The binder covers a surface of Peroxin-7 from green plants (Viridiplantae) that is made mostly of loops, with aromatic side chains and methionine lying among acidic residues.

Target sequence: MTIQAHAYEVLTADWCKYNDCLVATGSVDKSIKVWDLRRPDKEVLVLYGHGYAVRKVVFSPHAETILASCSYDMTVRLWDIAAPEDSQLRVWDHHTEFAVGLDFSSLSEGMLASTGWDEMTYFWNQRENAR

Starting minibinder, 80 residues: MKRYRRGKASRKALDVVNEEYGAEPDDDSRIRKLGETDKIARLELIARSPDDDELYVFEFEVEDLGDEFEAELLEVRRAN

A model of the two together, with the target as the first chain:
Amino acid sequence: MTIQAHAYEVLTADWCKYNDCLVATGSVDKSIKVWDLRRPDKEVLVLYGHGYAVRKVVFSPHAETILASCSYDMTVRLWDIAAPEDSQLRVWDHHTEFAVGLDFSSLSEGMLASTGWDEMTYFWNQRENAR
Amino acid sequence: MKRYRRGKASRKALDVVNEEYGAEPDDDSRIRKLGETDKIARLELIARSPDDDELYVFEFEVEDLGDEFEAELLEVRRAN
């Protein structure tokens, strides 16, 4: 099975931890798309908000409709795919250069880790507000 | 300059590069802090121009004005 997910370079993909048919992709086109592999002809949802290439996407292991992303726009963002009209929940701008690595903690609910080319690694809970 | 303001300063410089020069960051790009005060960051940004697909170095002075940032481009040169 193949999907042409974006018209431009696709940098990242991740499976939903609760549904093996849902995959998110992130691209240099600045968008995130969510795919249902049972109907792969068209994306289920497109997430806009990043100002530059989406470097990584990751689904939450603790909340089935939640995913996070990081980008060359130096932000980490949190999204709820169950709310397509208001999907962006949080923006964090703690990196001073490209945000390139991202993951949720498997054991500590809501905890995120991000890495950037600013030589920093951050650990925080998704409930914390952006500054 | 506080850390979260530095991130905003970097984004302002990147936006200027993108909007005025069409240049986009990629895996070969970076932003380096050259120096800073409480309100001013001096930055070096490397980004690729769509016109010739080459990397350029953009040197900025970015001032935090509180409500917004003001970026002054000091130099543009081909990256080697």

All structures and outcomes here are computed, so every effect on binding is a prediction rather than a measurement.

At the start, the binder's first helix lies against target Y52, M74 and T96, while the following loop and first strand cover target Y72, F98 and W117. Each round makes swaps in the current lead, the best binder design so far, and is compared with it.

## Round 1

Swapping D to T at position 26 lowers predicted affinity. This loop aspartate only grazes target Y72 and F98, which does little to explain why the variant has no reliable pose.

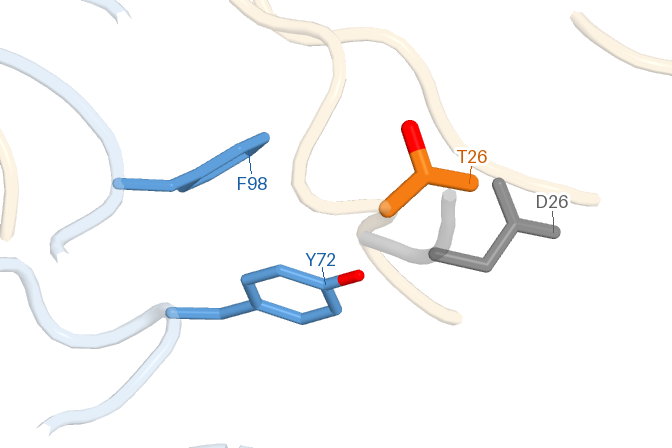
D to T at position 26, overlaid on the earlier pose, with the old side chain gray, the new one orange and target Y72 and F98 blue. Each close-up shows one of several predicted models, with close polar atoms joined by dashes; a bond that most other predictions lack is treated as absent in the text.

## Round 2

With S to N at position 10, the modelled interaction gets stronger. Both helix residues rest on target M74 and hydrogen-bond to the target's T96 backbone. The longer amide may adjust how the binder sits, since binder R3 now meets target M120 and binder E24 meets target Y52. This becomes the current lead.

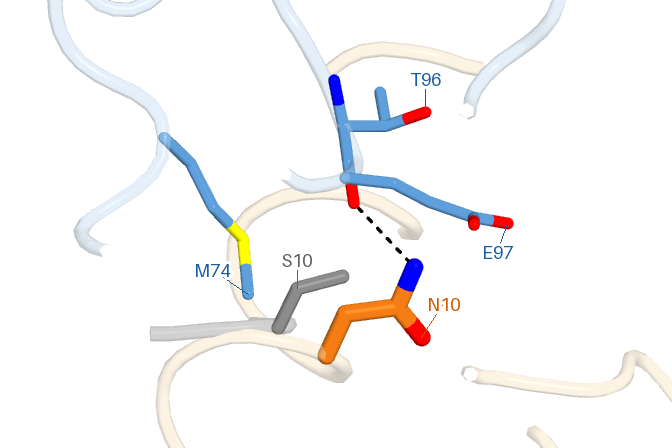
S to N at position 10, with target M74, T96 and E97.

## Round 3

Together, D to P at position 27 and K to A at position 33 are predicted to be very damaging, and no dependable pose emerges. Binder D27 hydrogen-bonds through its backbone to target Y72, an arrangement proline could disturb. Binder K33, in the first strand, has no lasting contact but cannot be ruled out.

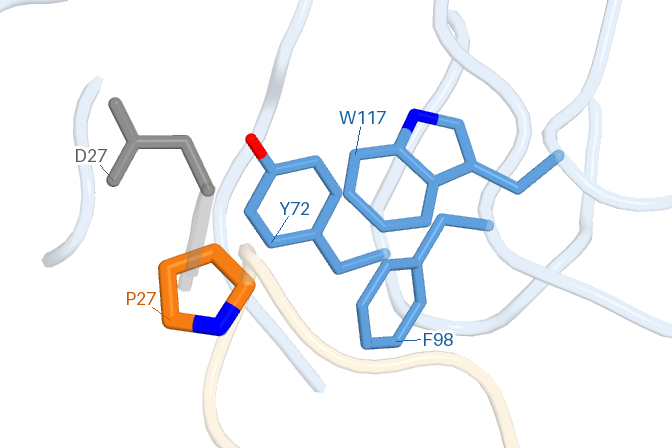
D to P at position 27, with target Y72, F98 and W117.

## Round 4

Predicted binding is greatly reduced by D to P at position 27, D to E at position 28 and F to L at position 60. The variant cannot be placed with confidence. Of the replaced residues, only D27 steadily touches the target, so suspicion falls on proline in this loop, although it is not tested alone.

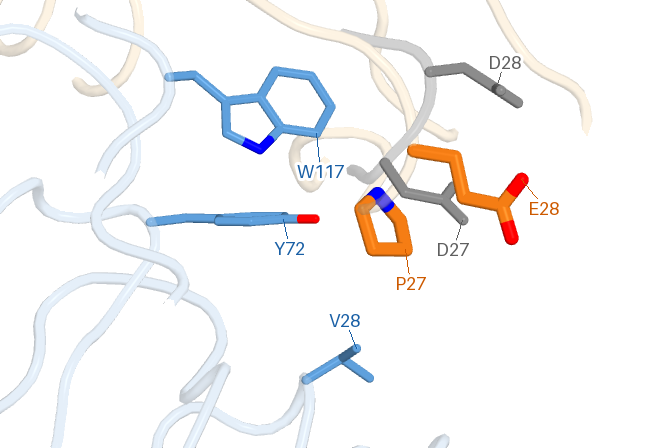
D to P at position 27 and D to E at position 28, with target V28, Y72 and W117.

## Round 5

Combining N to A at position 10 with R to L at position 11 makes the modelled interaction much weaker, with no settled pose. The old helix residues hydrogen-bond to the target backbone at D93, H95 and T96. Neither new side chain can do so, which may explain the loss.

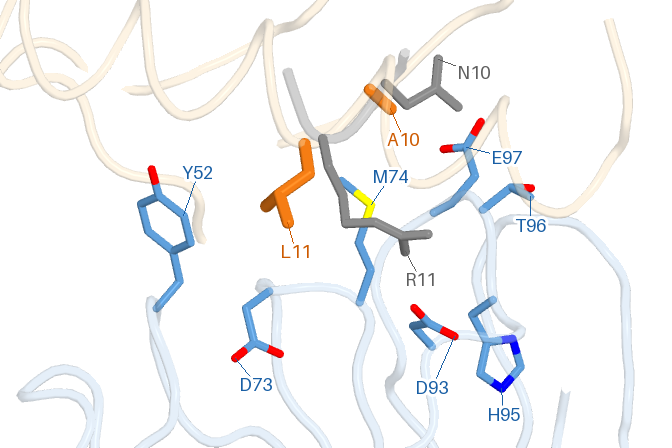
N to A at position 10 and R to L at position 11, with target M74, D93, H95 and T96.

## Round 6

Predicted affinity is higher after E to Y at position 24, D to T at position 26 and D to P at position 27. Position 24 trades a salt bridge to target K30 and contact with target Y52 for packing against target V28. Binder T26 still skims target Y72, while P27 exchanges the backbone hydrogen bond for contact with target L11. Elsewhere, binder R48 pairs with target E9, and binder L14 leaves target M74.

The threonine and proline both appear in earlier losing variants, so their value seems to depend on their neighbours, perhaps through a shared shift toward nonpolar packing. All three swaps carry forward.

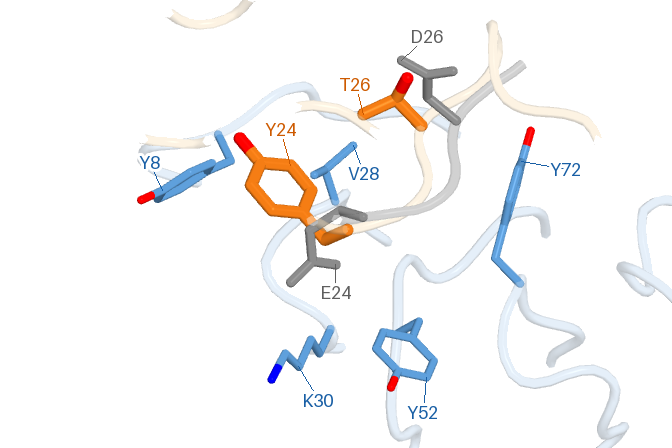
E to Y at position 24 and D to T at position 26, with target V28, K30, Y52 and Y72.

## Round 7

The design with P to F at position 25 is expected to be a weaker binder. The loop proline nestles among target Y52, Y72 and F98, whereas phenylalanine merely brushes the first of these. Binder D15, P27 and S29 also lose contacts. Despite gains elsewhere, the larger ring seems to fit poorly.

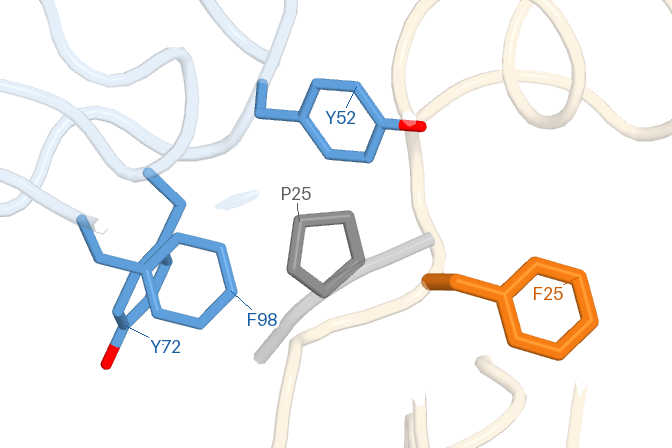
P to F at position 25, with target Y52, Y72 and F98.

## Round 8

After N to A at position 10, Y to E at position 24 and T to D at position 26, predicted affinity is far lower and the pose is uncertain. The swaps remove the amide that bonds to target T96 and the ring that rests on target V28, but any of the three could contribute.

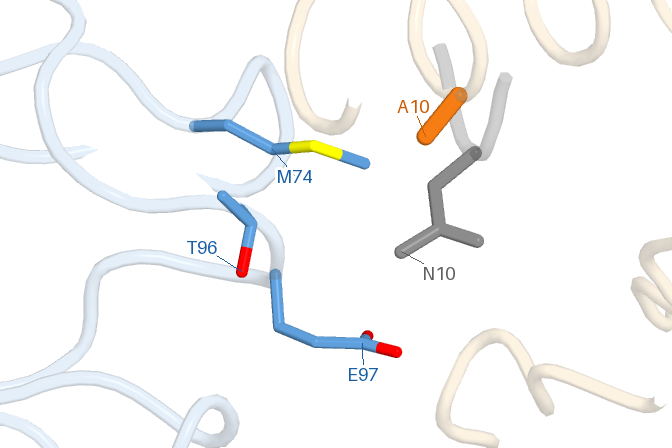
N to A at position 10, with target M74, T96 and E97.

## Round 9

The set of L to K at position 14, D to S at position 15 and P to S at position 27 is predicted to be highly damaging. No reliable pose remains. In the current lead, L14 and D15 engage target Y52 by packing and hydrogen bonding, and P27 meets target L11. Polar replacements at 14 and 27 probably suit those surfaces less well.

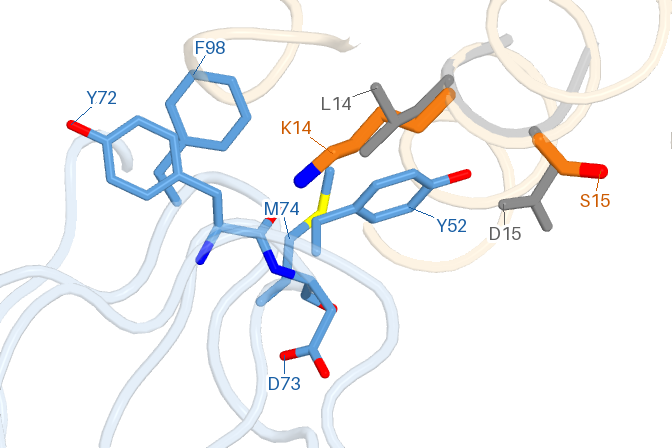
L to K at position 14 and D to S at position 15, overlaid on the earlier pose, with target Y52 and M74.

## Round 10

Swapping N to Y at position 10 and L to V at position 14 sharply reduces predicted binding. The binder adopts a different pose, with Y10 against target Y72 and F98 instead of M74 and T96. Valine still meets target Y52. The tyrosine may be too bulky for the original site.

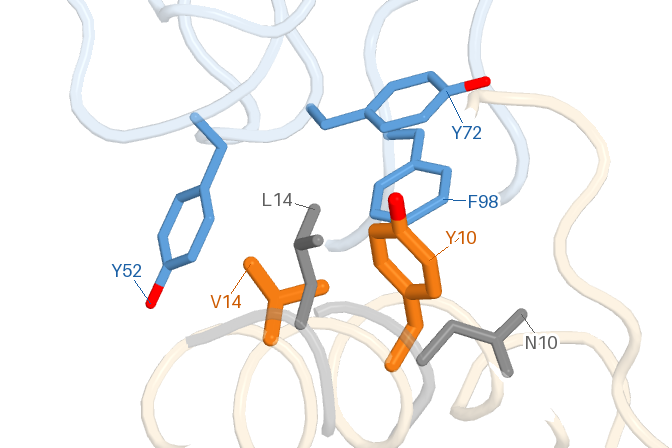
N to Y at position 10 and L to V at position 14, with the old binder overlaid on the new pose beside target Y52, Y72 and F98.

## Round 11

The modelled interaction gets weaker with R to Y at position 48. Arginine reaches from the second strand to form a salt bridge with target E9, while tyrosine finds no steady partner. Losing the charge pair is the likely cause.

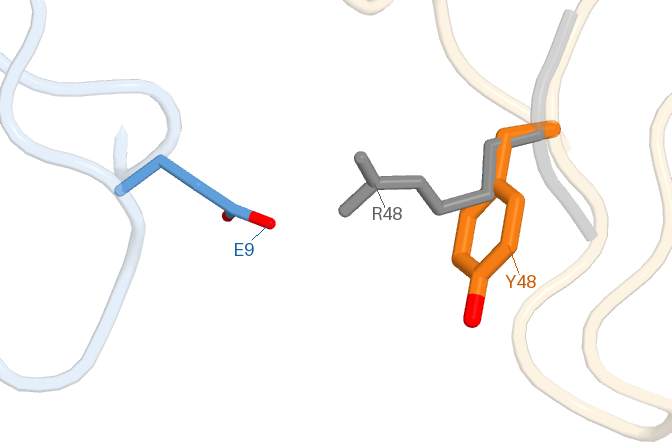
R to Y at position 48, with target E9.

## Round 12

A much weaker binder is expected from R to L at position 11, Y to E at position 24 and R to K at position 48. Leucine loses the hydrogen bonds to target D93 and H95, and glutamate only grazes target K30 and Y52. Lysine keeps the charge but not the bridge to target E9, so arginine's reach may matter.

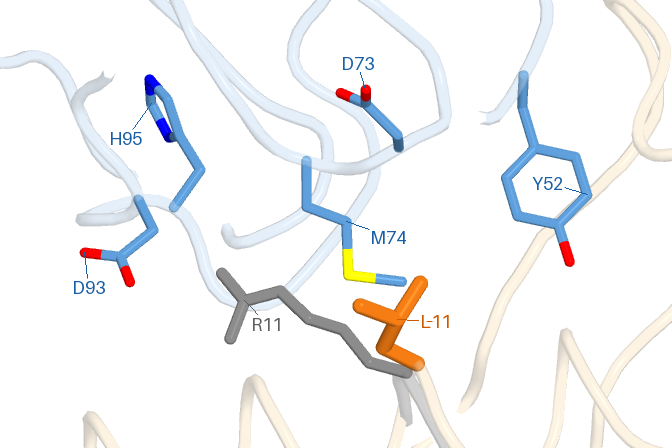
R to L at position 11, with target M74, D93 and H95.

## Round 13

With R to H at position 30 and R to H at position 48, predicted affinity is much lower. Position 30, in the first strand, touches the target only lightly before and after. The clearer change is at 48, where the shorter, mostly neutral histidine loses the bridge to target E9.

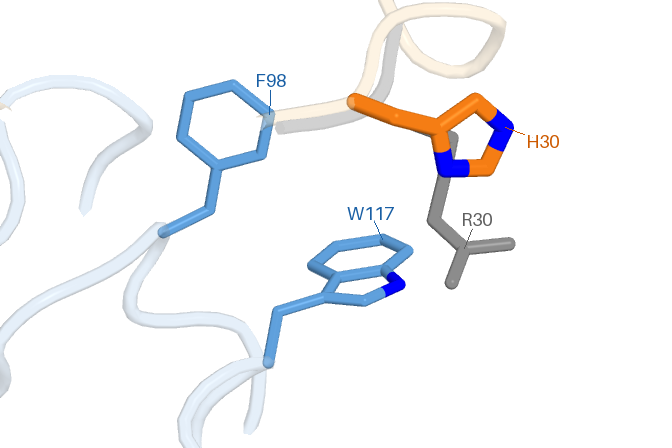
R to H at position 30, with target F98 and W117.

## Round 14

Swapping P to Y at position 25, P to E at position 27 and L to M at position 45 greatly reduces predicted binding and leaves the pose unresolved. The prolines contact the target's aromatic cluster and L11, and probably stiffen the loop too. Binder L45, in the second strand, only skims target F98.

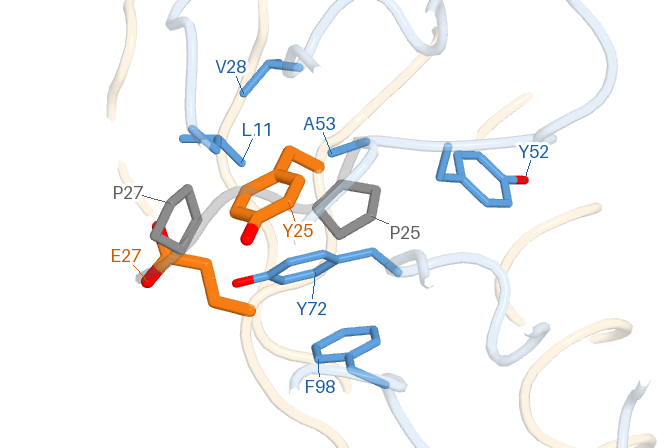
P to Y at position 25 and P to E at position 27, overlaid on the earlier pose, with target L11, Y52, Y72 and F98.

## Round 15

The modelled interaction gets far weaker with R to K at position 3, P to L at position 27 and I to F at position 31. There is no trustworthy pose. Binder R3, in the helix, engages target T96, D118 and Y122, a network lysine may not reproduce. The other swaps add bulk where the binder meets target L11 and F98.

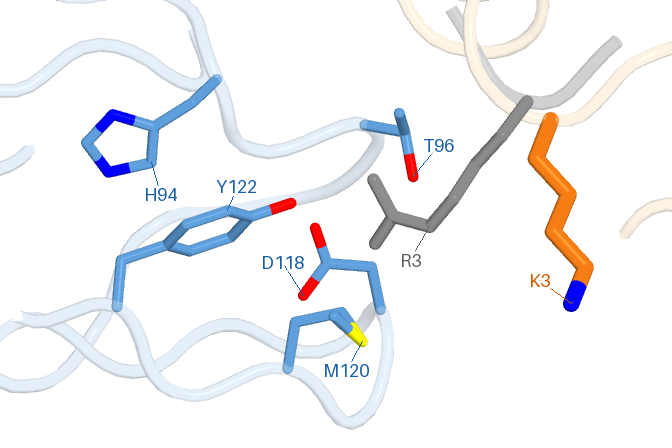
R to K at position 3, overlaid on the earlier pose, with target T96, D118 and Y122.

## Round 16

Together, R to L at position 3, D to E at position 15 and P to Y at position 25 are predicted to be severely damaging. No clear pose emerges. Leucine cannot form a salt bridge with target D118, glutamate lengthens the side chain bonded to target Y52, and tyrosine may crowd the aromatic cluster.

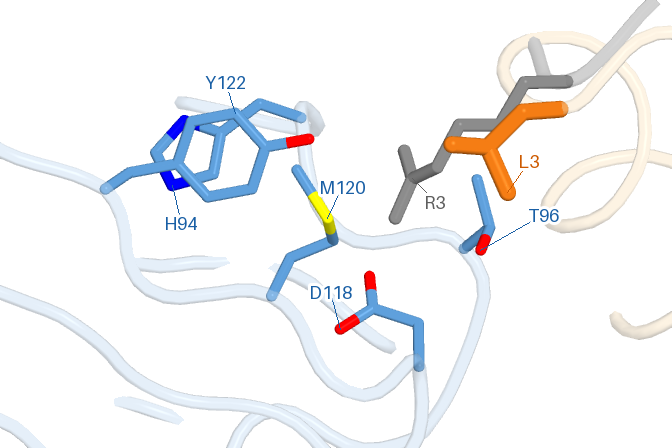
R to L at position 3, overlaid on the earlier pose, with target T96, D118 and Y122.

## Round 17

Predicted binding is improved by Y to R at position 4 and F to L at position 60. Neither site, in the helix and third strand respectively, has a steady target contact before or after, so contacts do not explain the gain. Both swaps join the current lead.

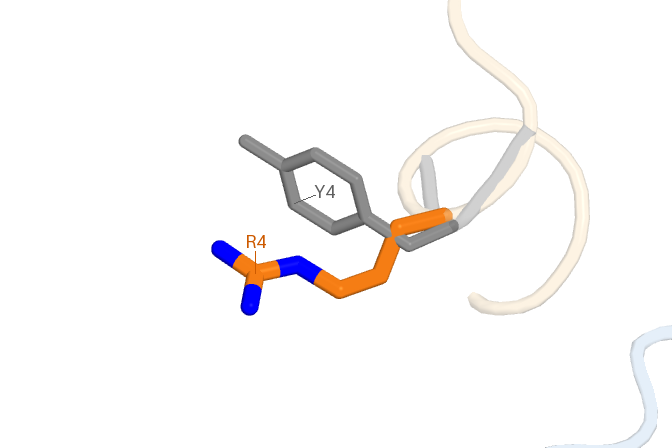
Y to R at position 4, with no target residue close enough to draw.

## Round 18

Swapping T to D at position 26 makes predicted affinity far lower, with no dependable pose. Threonine hardly touches target Y72, so direct contact offers little explanation. Round 1 favors aspartate here, which suggests that the preference depends on the surrounding sequence, perhaps binder Y24 and P27.

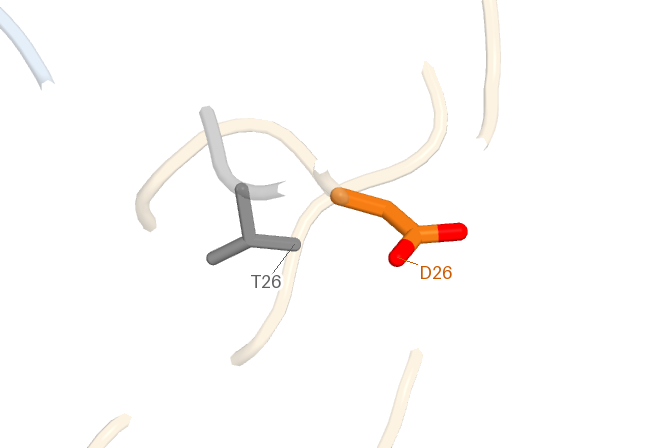
T to D at position 26, with no target residue near enough to show.

## Round 19

The variant with P to W at position 27, R to W at position 30 and L to Y at position 45 is expected to be a far weaker binder. Position 27 gives up target L11 for a backbone hydrogen bond to target Y72. Binder W30 lies against target W117, as arginine does, and binder Y45 just brushes target F98. The added rings apparently bring little new packing.

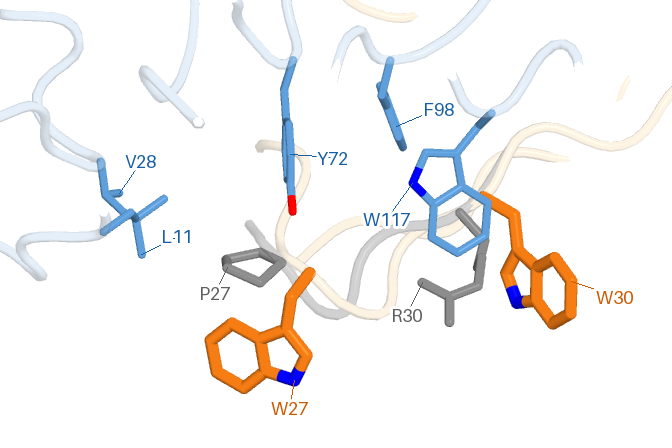
P to W at position 27 and R to W at position 30, with target L11, Y72, F98 and W117.

## The resulting design

The best design comes from round 17 and has far higher predicted affinity than the start. It carries the new residues R4, N10, Y24, T26, P27 and L60.

Final sequence: MKRRRRGKANRKALDVVNEEYGAYPTPDSRIRKLGETDKIARLELIARSPDDDELYVFELEVEDLGDEFEAELLEVRRAN

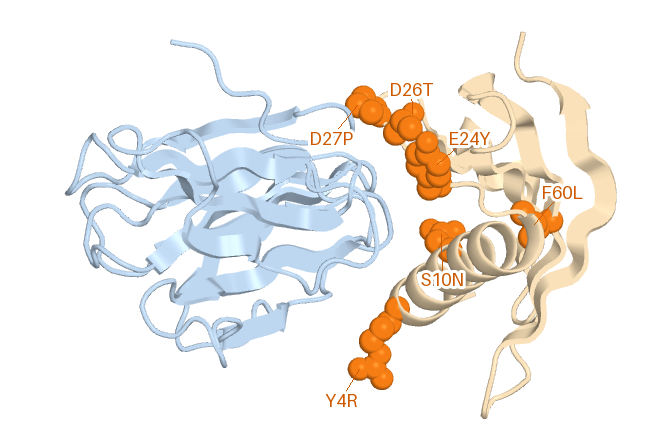
The final complex, with the target pale blue, the binder pale orange and side chains that differ from the start as orange spheres.

## What the predictions favor

Along the binder's helix, the predictions favor side chains that both pack and hydrogen-bond: R3 at target T96, D118 and Y122, and N10 and R11 at target M74 and the nearby backbone. Binder L14, D15 and N18 surround target Y52. Of these positions, only 10 is tested alone.

In the loop, they favor compact P25 among target Y52, Y72 and F98, with binder Y24, T26 and P27 kept as a set that reaches target V28 and L11. Binder S29, R30 and I31 cover target F98 and W117, and arginine at position 48 supplies a long, positive partner for target E9.

The predictions argue against large rings at position 25 and against combinations that strip the helix's hydrogen-bonding groups or replace P27. Even a position with almost no contact, such as 26, is best judged alongside its neighbours.